# Nanobody substitutions against a DUF1905 protein

The target is a DUF1905 domain-containing protein from Agreia bicolorata.

Target sequence: MKPVIFDAQLYSLPSTNAWVFVSLPLDASDEIRERTSVPRPGFGSVYVTATIGSTTWTTSIFPESGGGPYVLPVKKTVRSAEGIAVGDTATVTVEIDLSRY

Starting nanobody, numbered sequentially along the chain: QVQLVESGGGSVQAGGSLRLSCAASGYSLEDYAIGWFRQAPGKEREGVAALRPFLGRSYYADSVKGRFTVSLDNAKNTVYLQMNSLKPEDTALYYCAAVDPLRNVGFKPSDYDYWGQGTQVTVSA

In silico complex, binder last:
């Protein structure tokens, strides 16, 4: 699958102020859902390699109920390294190793 | 390391209710993916309910949907499993389990790193 490159605003959820996310575009989310449709653990979550600026890390993306955009956690070490915070917009690259699926 | 202790098990007649507790020490459960599992005699351990607090999401096995509810009390660092409309087939040893929330886990017991020792639930007809 080609890397997904998008701009997204960093946000937090009301249930936890320690966790920060970006949402993937819906069209990319639909393609990911289709390409990873085989039965698997994790309630539909998908392992990814993410890049913001010069920082690359491995993590998971998590589906919304009802087939909405995937969400990507942006951990504190990444935010500190790139100097970004809630409310900022970042250019995000997401890559999926489909051989896992 | 996370230490988990379940409580609240017991005997109840069919149609009854029980609330299980899973208290944690060492780390905040809010930062973990949490699962409730059960094992009946002669059966494999199976997932019952799961909670991803960082997403505000809960998940249930089809056999318990609408009857069981999982929740987290951050102040007490305790996860609850409210079990209503209990049936004899709910009889089992119930375990809570926890794992790094960024791992791609579901209801597969081998994917969870931290386990309690279990609490028995017995539902008589």
């Amino acid at each position: 699958m080609k890397p997904v490159i998008f701009d997204a605003q960093l946000y937090s959820l009301p249930s936890t102020n320690a966790w920060v996310f970006v949402s993937l575009p819906l069209d990319a989310s639909d393609e990911i859902r289709e390409r990873t449709s085989v039965p698997r653990p994790g309630f539909g979550s998908v392992y990814v390699t993410a890049t913001i600026g010069s920082t690359t890390w491995t993590t998971s993306i998590f589906p919304e109920s009802g087939g909405g955009p995937y969400v990507l956690p942006v951990k504190k070490t990444v935010r500190s390294a790139e100097g970004i915070a809630v409310g900022d917009t970042a250019t995000v690259t997401v890559e999926i190793d489909l051989s896992r699926y | 390391q996370v230490q988990l202790v379940e409580s609240g098990g017991g005997s109840v007649q069919a149609g009854g209710s029980l609330r299980l507790s899973c208290a944690a020490s060492g780390y905040s459960l809010e930062d973990y993916a949490i699962g409730w599992f059960r094992q009946a005699p002669g059966k494999e351990r199976e997932g019952v309910a799961a909670l991803r607090p960082f997403l505000g999401r809960s998940y249930y096995a089809d056999s318990v949907k609408g009857r069981f509810t999982v929740s987290l009390d951050n102040a007490k660092n305790t996860v609850y499993l409210q079990m209503n409309s209990l049936k004899p087939e709910d009889t089992a040893l119930y375990y809570c389990a926890a794992v790094d929330p960024l791992r791609n886990v579901g209801f597969k017991p081998s994917d969870y790193d931290y386990w309690g020792q279990g609490t028995q639930v017995t539902v008589s007809a």

All structures here are predicted, and every verdict on binding is computed from them rather than measured.

## N104P

What happens when proline replaces the binder's N104, a CDR3 residue that packs against and hydrogen-bonds to the target's S45 and Y47?

The prediction hardly changes, so the starting design stays. Proline gives up those hydrogen bonds but still rests on Y47, and a new backbone bond to the target's G42 may offset the loss.

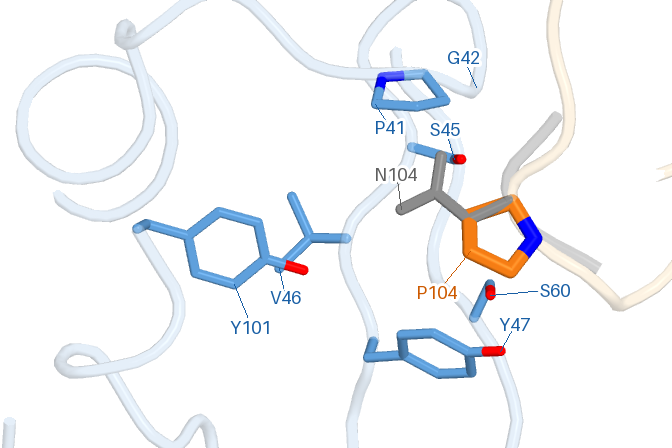
N104P near the target's G42, S45 and Y47, with the old side chain gray, the new one orange and target residues blue. Each close-up shows one of several predicted models, with close polar atoms joined by dashes; a bond that most other predictions lack is treated as absent in the text.

## D111F

The binder's D111, in CDR3, has no steady contact with the target. How does phenylalanine fare there?

The modelled interface deteriorates, and aspartate is kept. The ring and the binder's K108 both reach the target's P41, but the binder's R52 and N104 lose hydrogen bonds to the backbone of target G42 and S45, respectively. The new packing probably costs more than it adds.

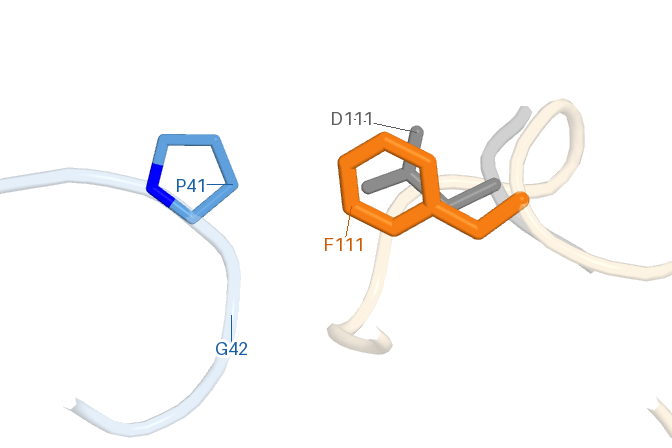
D111F beside the target's P41 and G42.

## L102I

In CDR3, the binder's L102 packs against target W19, F62 and P73, and its backbone hydrogen-bonds to S60. What does isoleucine do here?

This variant comes out behind in the prediction and has no reliable docked structure. Isoleucine branches closer to the backbone, which may fit poorly among these rings.

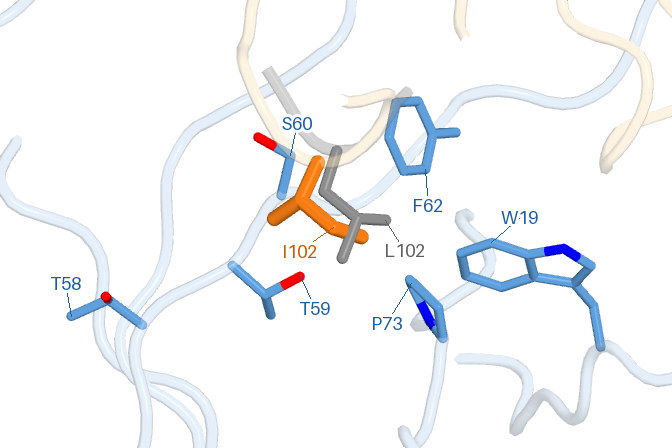
L102I with the target's W19, S60, F62 and P73.

## F107V

What follows from putting valine at the binder's F107, a CDR3 residue lying against the target's F43?

The variant is expected to be a much weaker binder, and its placement becomes uncertain. Valine is probably too short to replace the contact between two aromatic rings.

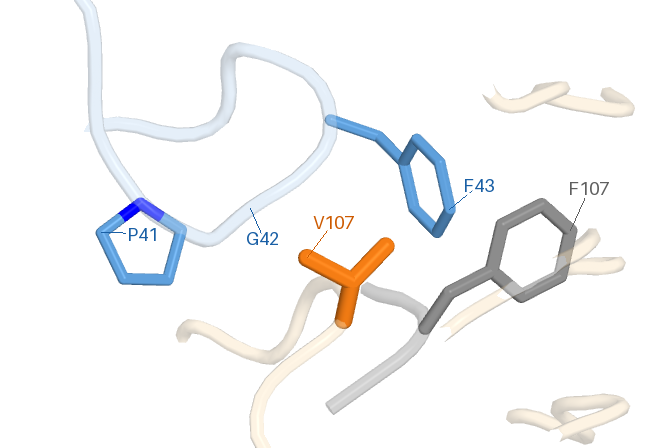
F107V near the target's F43.

## R57F and N104Y

The binder's R57, in CDR2, forms a salt bridge with target E64 and a hydrogen bond to the backbone of P63, while N104 holds target S45 and Y47. What if both become aromatic?

The predicted effect is strongly negative, with no trustworthy binding arrangement. Losing the charge or crowding position 104 could each be responsible, and this variant cannot separate them.

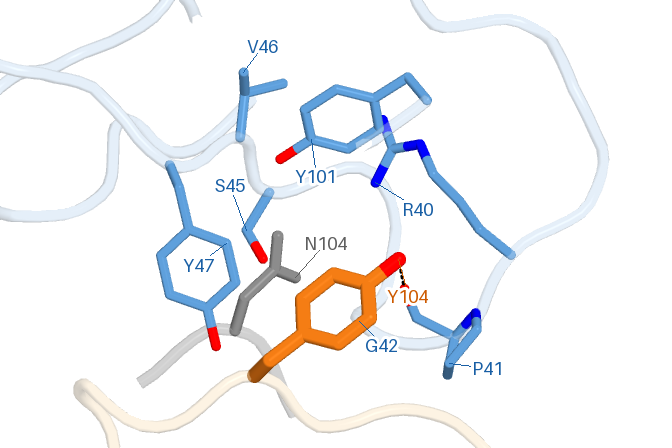
N104Y among the target's G42, S45, Y47 and Y101.

## N104L

How does leucine compare with the binder's N104, whose amide hydrogen-bonds to the target's S45?

It falls behind in the prediction, without a dependable pose. Leucine cannot make the amide's bonds and, unlike compact proline, may be too bulky to settle in another way.

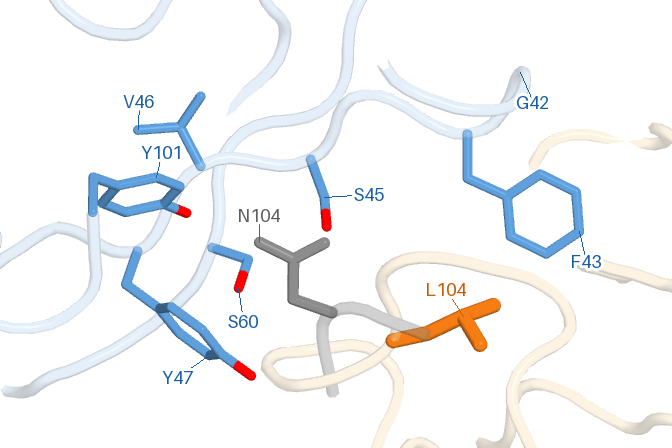
N104L with the target's S45, V46 and Y47.

## D31S

The binder's D31, in CDR1, only grazes the target's W19. What does serine change?

Predicted binding is about level, and the substitution is not kept. Serine makes no lasting contact, although the binder's N104 gains a hydrogen bond to target S60. Position 31 seems peripheral.

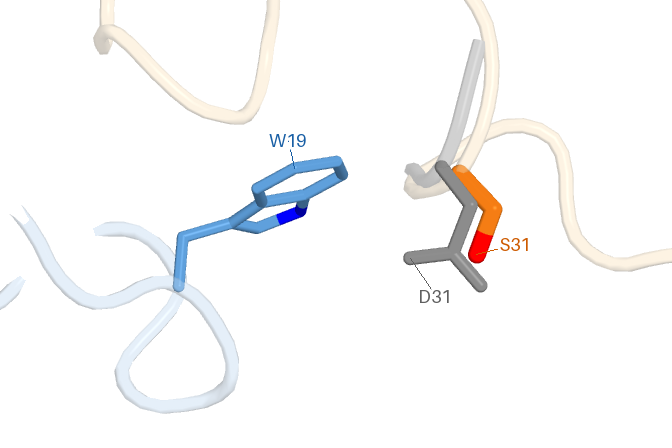
D31S near the target's W19.

## N104I

And isoleucine in place of the binder's N104, against the target's S45 and Y47?

The variant is expected to bind more weakly and cannot be placed with confidence. As with leucine, a branched hydrocarbon probably adds bulk while removing hydrogen bonds.

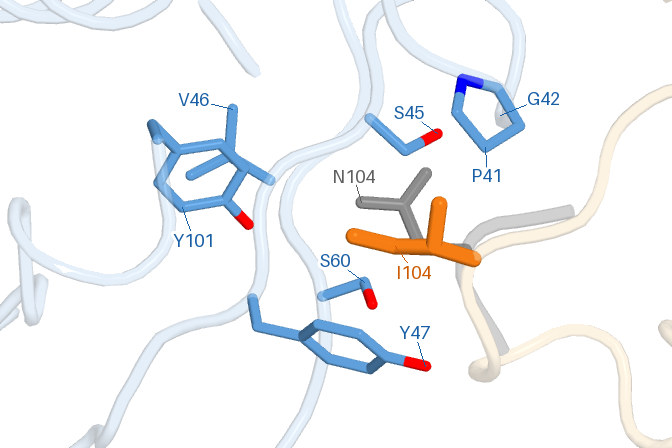
N104I beside the target's S45, Y47 and S60.

## F54M

The binder's F54, in CDR2, packs against target W19, F21 and F62. What happens with methionine?

The modelled interface improves, making this the best design so far. Methionine keeps all three contacts and adds the target's P73, although the binder's R52 loses its hydrogen bond to target G42. A flexible, nonpolar chain may follow this aromatic surface more closely than a rigid ring.

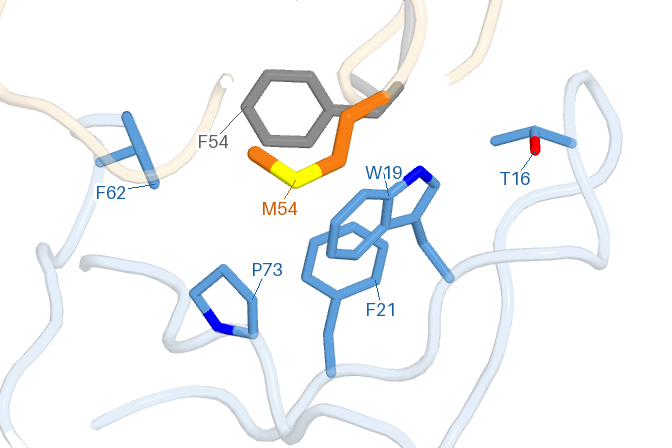
F54M with the target's W19, F21, F62 and P73.

## N104F

With M54 in place, the binder's N104 hydrogen-bonds to the target's Y101 as well as S45 and Y47. How does phenylalanine do?

It comes out far behind in the prediction. The ring packs on the target's G42 and Y47 but makes none of the hydrogen bonds, suggesting that a large hydrophobic group is a poor exchange here.

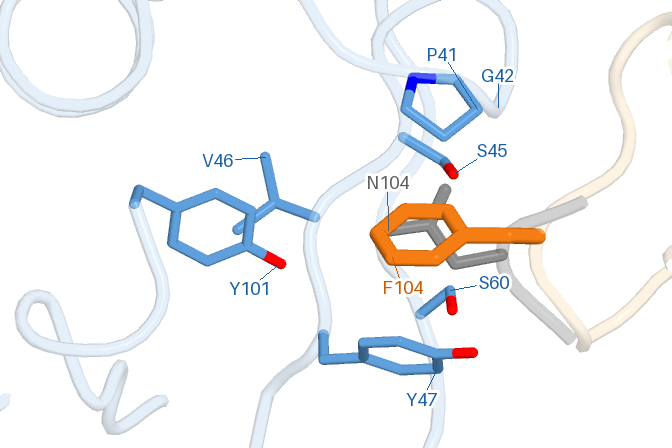
N104F near the target's G42, Y47 and Y101.

## L102F and G106V

The binder's L102 now packs on target W19 and P73 and bonds to S60, while G106, also in CDR3, brushes target G42 and F43. What comes of enlarging both?

The modelled interface deteriorates sharply, leaving no convincing pose. Phenylalanine may overfill its site, or valine may block a loop shape that glycine allows; neither can be singled out.

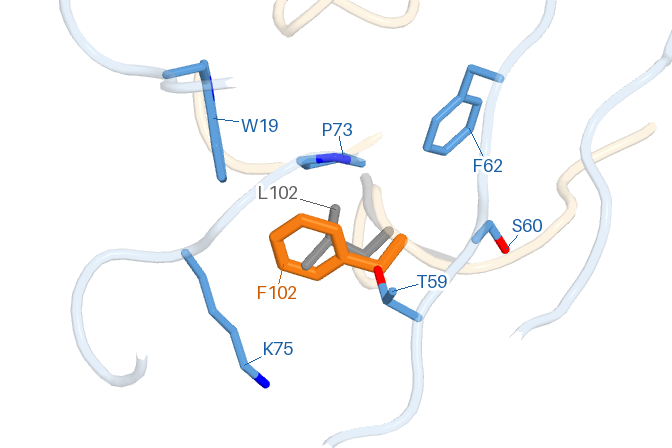
L102F among the target's W19, S60, F62 and P73.

## M54Y

What about tyrosine for the binder's M54, which touches target W19, F21, F62 and P73?

Much weaker binding is expected, and the docking is unreliable. Since phenylalanine is accommodated here, the likely difficulty is the hydroxyl, which adds length and polarity in a hydrophobic site.

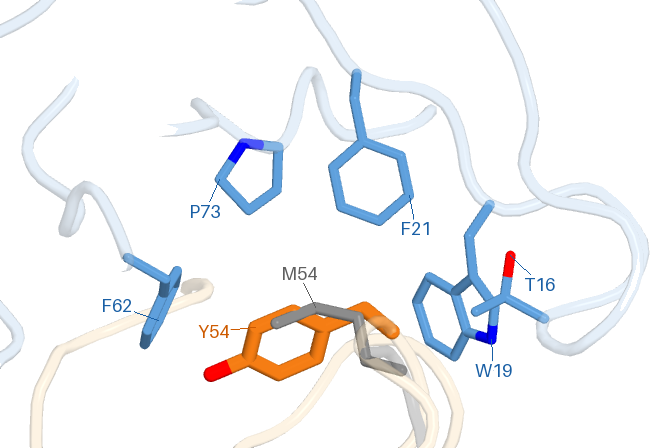
M54Y beside the target's W19, F21, F62 and P73.

## N104S

How does serine perform in place of the binder's N104, with its bonds to target S45, Y47 and Y101?

The predicted effect is positive, and S104 joins M54 in the best design so far. Serine loses the bond to Y101 but keeps those to S45 and Y47, and its backbone also bonds to target S60. The binder's L102 gains a backbone-to-backbone bond with S60 too. A smaller polar side chain probably lets the loop sit more snugly.

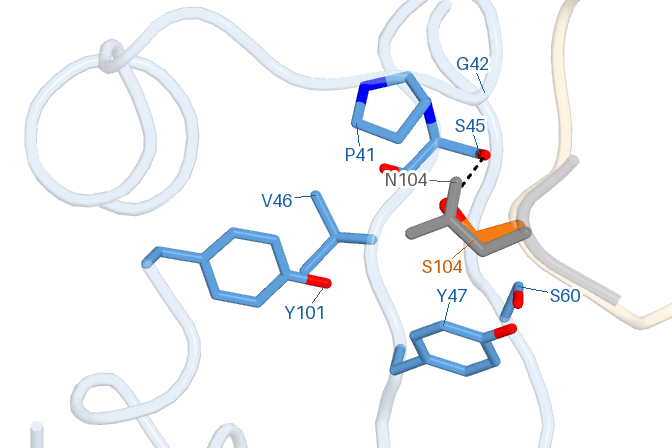
N104S with the target's S45, Y47, S60 and Y101.

## K108R

The binder's K108, in CDR3, makes no consistent target contact. Does arginine behave differently?

The predicted effect is neutral, so lysine remains. Arginine preserves the charge and only skims the target's P41, apparently too lightly to matter.

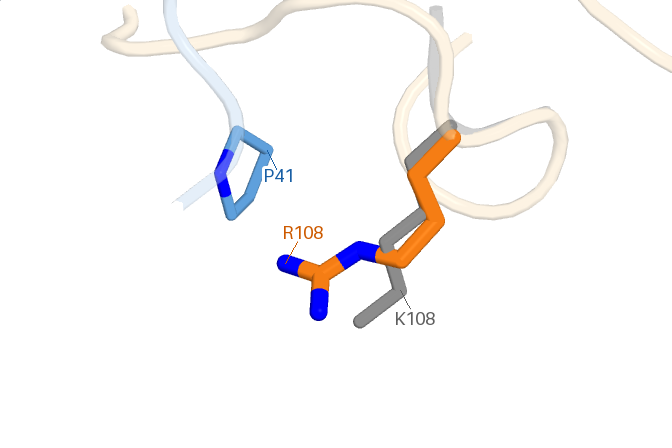
K108R near the target's P41.

## Y59D

What happens when aspartate replaces the binder's Y59, a CDR2 residue packed against the target's F43?

The variant drops far behind in the prediction, with no credible placement. A short, charged side chain is probably a poor partner for a phenyl ring.

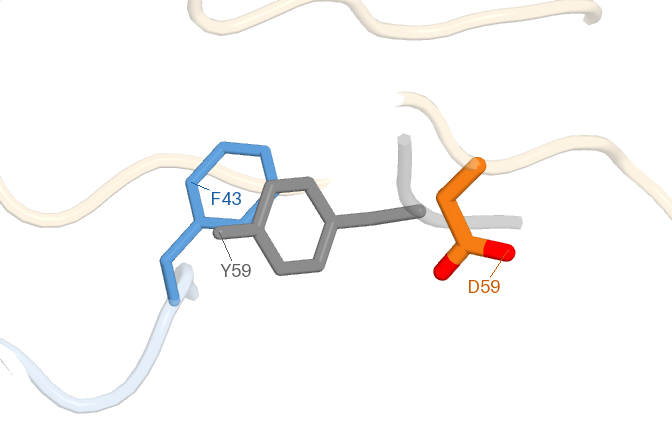
Y59D beside the target's F43.

## S58G and P101A

The binder's S58, in CDR2, has no steady target contact, and its P101, in CDR3, packs on target W19. What is the effect of shrinking both?

This variant is expected to be a stronger binder, and both substitutions enter the best design so far. G58 still makes no steady contact, and A101 still touches W19. The backbone of binder E30 gains a hydrogen bond to W19, and binder R103 gains one to target Y47, while L102 loses its backbone-to-backbone bond with S60. Added flexibility may let the loops resettle, but the gain cannot be assigned to either substitution alone.

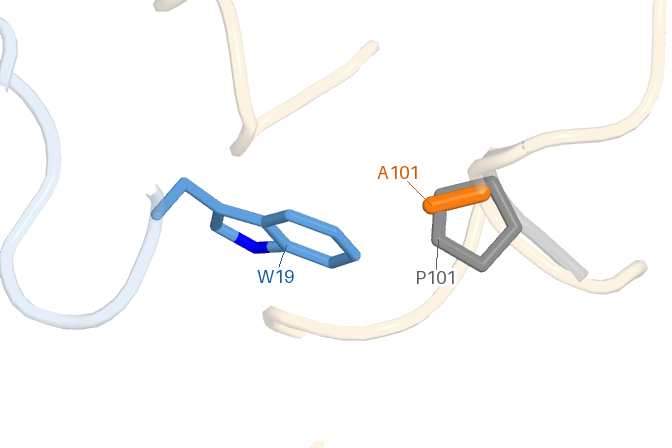
P101A next to the target's W19.

## Y59W

How does tryptophan compare with the binder's Y59 against the target's F43?

The predicted effect is strongly negative, and tyrosine stays. Tryptophan still packs on F43, so the contacts do not explain the result; its larger ring may strain the surrounding fit.

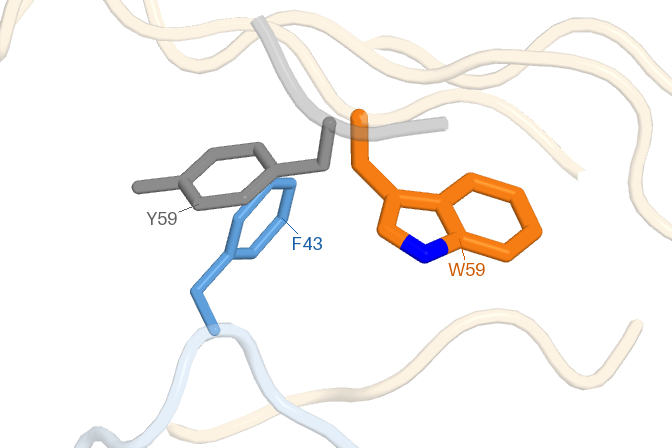
Y59W with the target's F43.

## The resulting design

The best design overall carries F54M, S58G, P101A and N104S. It comes out far ahead of the start in the prediction, with a confidently modelled interface.

Its sequence: QVQLVESGGGSVQAGGSLRLSCAASGYSLEDYAIGWFRQAPGKEREGVAALRPMLGRGYYADSVKGRFTVSLDNAKNTVYLQMNSLKPEDTALYYCAAVDALRSVGFKPSDYDYWGQGTQVTVSA

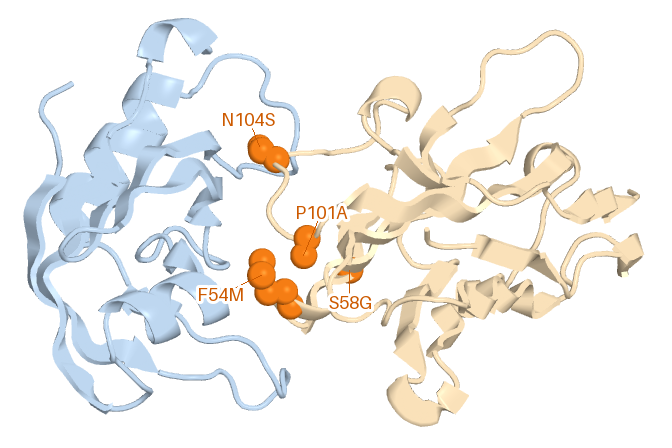
The final complex, with the target pale blue, the binder pale orange and side chains that differ from the start as orange spheres.

## What does this target want from a binder?

The predictions favor well-fitted nonpolar side chains against the target's W19, F21, F62 and P73, a patch covered by binder M54, L55, A101 and L102. Methionine is preferred to either ring tried at 54, and leucine to isoleucine at 102. Alanine at 101 is favored together with glycine at 58.

The target's F43 is met by binder A50, Y59 and F107. The predictions favor keeping tyrosine at 59 and phenylalanine at 107, as every replacement tried there does much worse.

Against the target's S45, Y47 and S60, binder position 104 does best small and polar. Serine leads, asparagine and proline are tolerated, and leucine, isoleucine and phenylalanine are disfavored. Binder R103 and R57 add hydrogen bonds to target Y47 and the P63 backbone, though neither is tested alone.

At the margins, the substitutions at binder positions 31, 108 and 111 bring no predicted gain. Overall, the predictions favor close fit and preserved hydrogen bonds, and argue against adding hydrophobic bulk at their expense.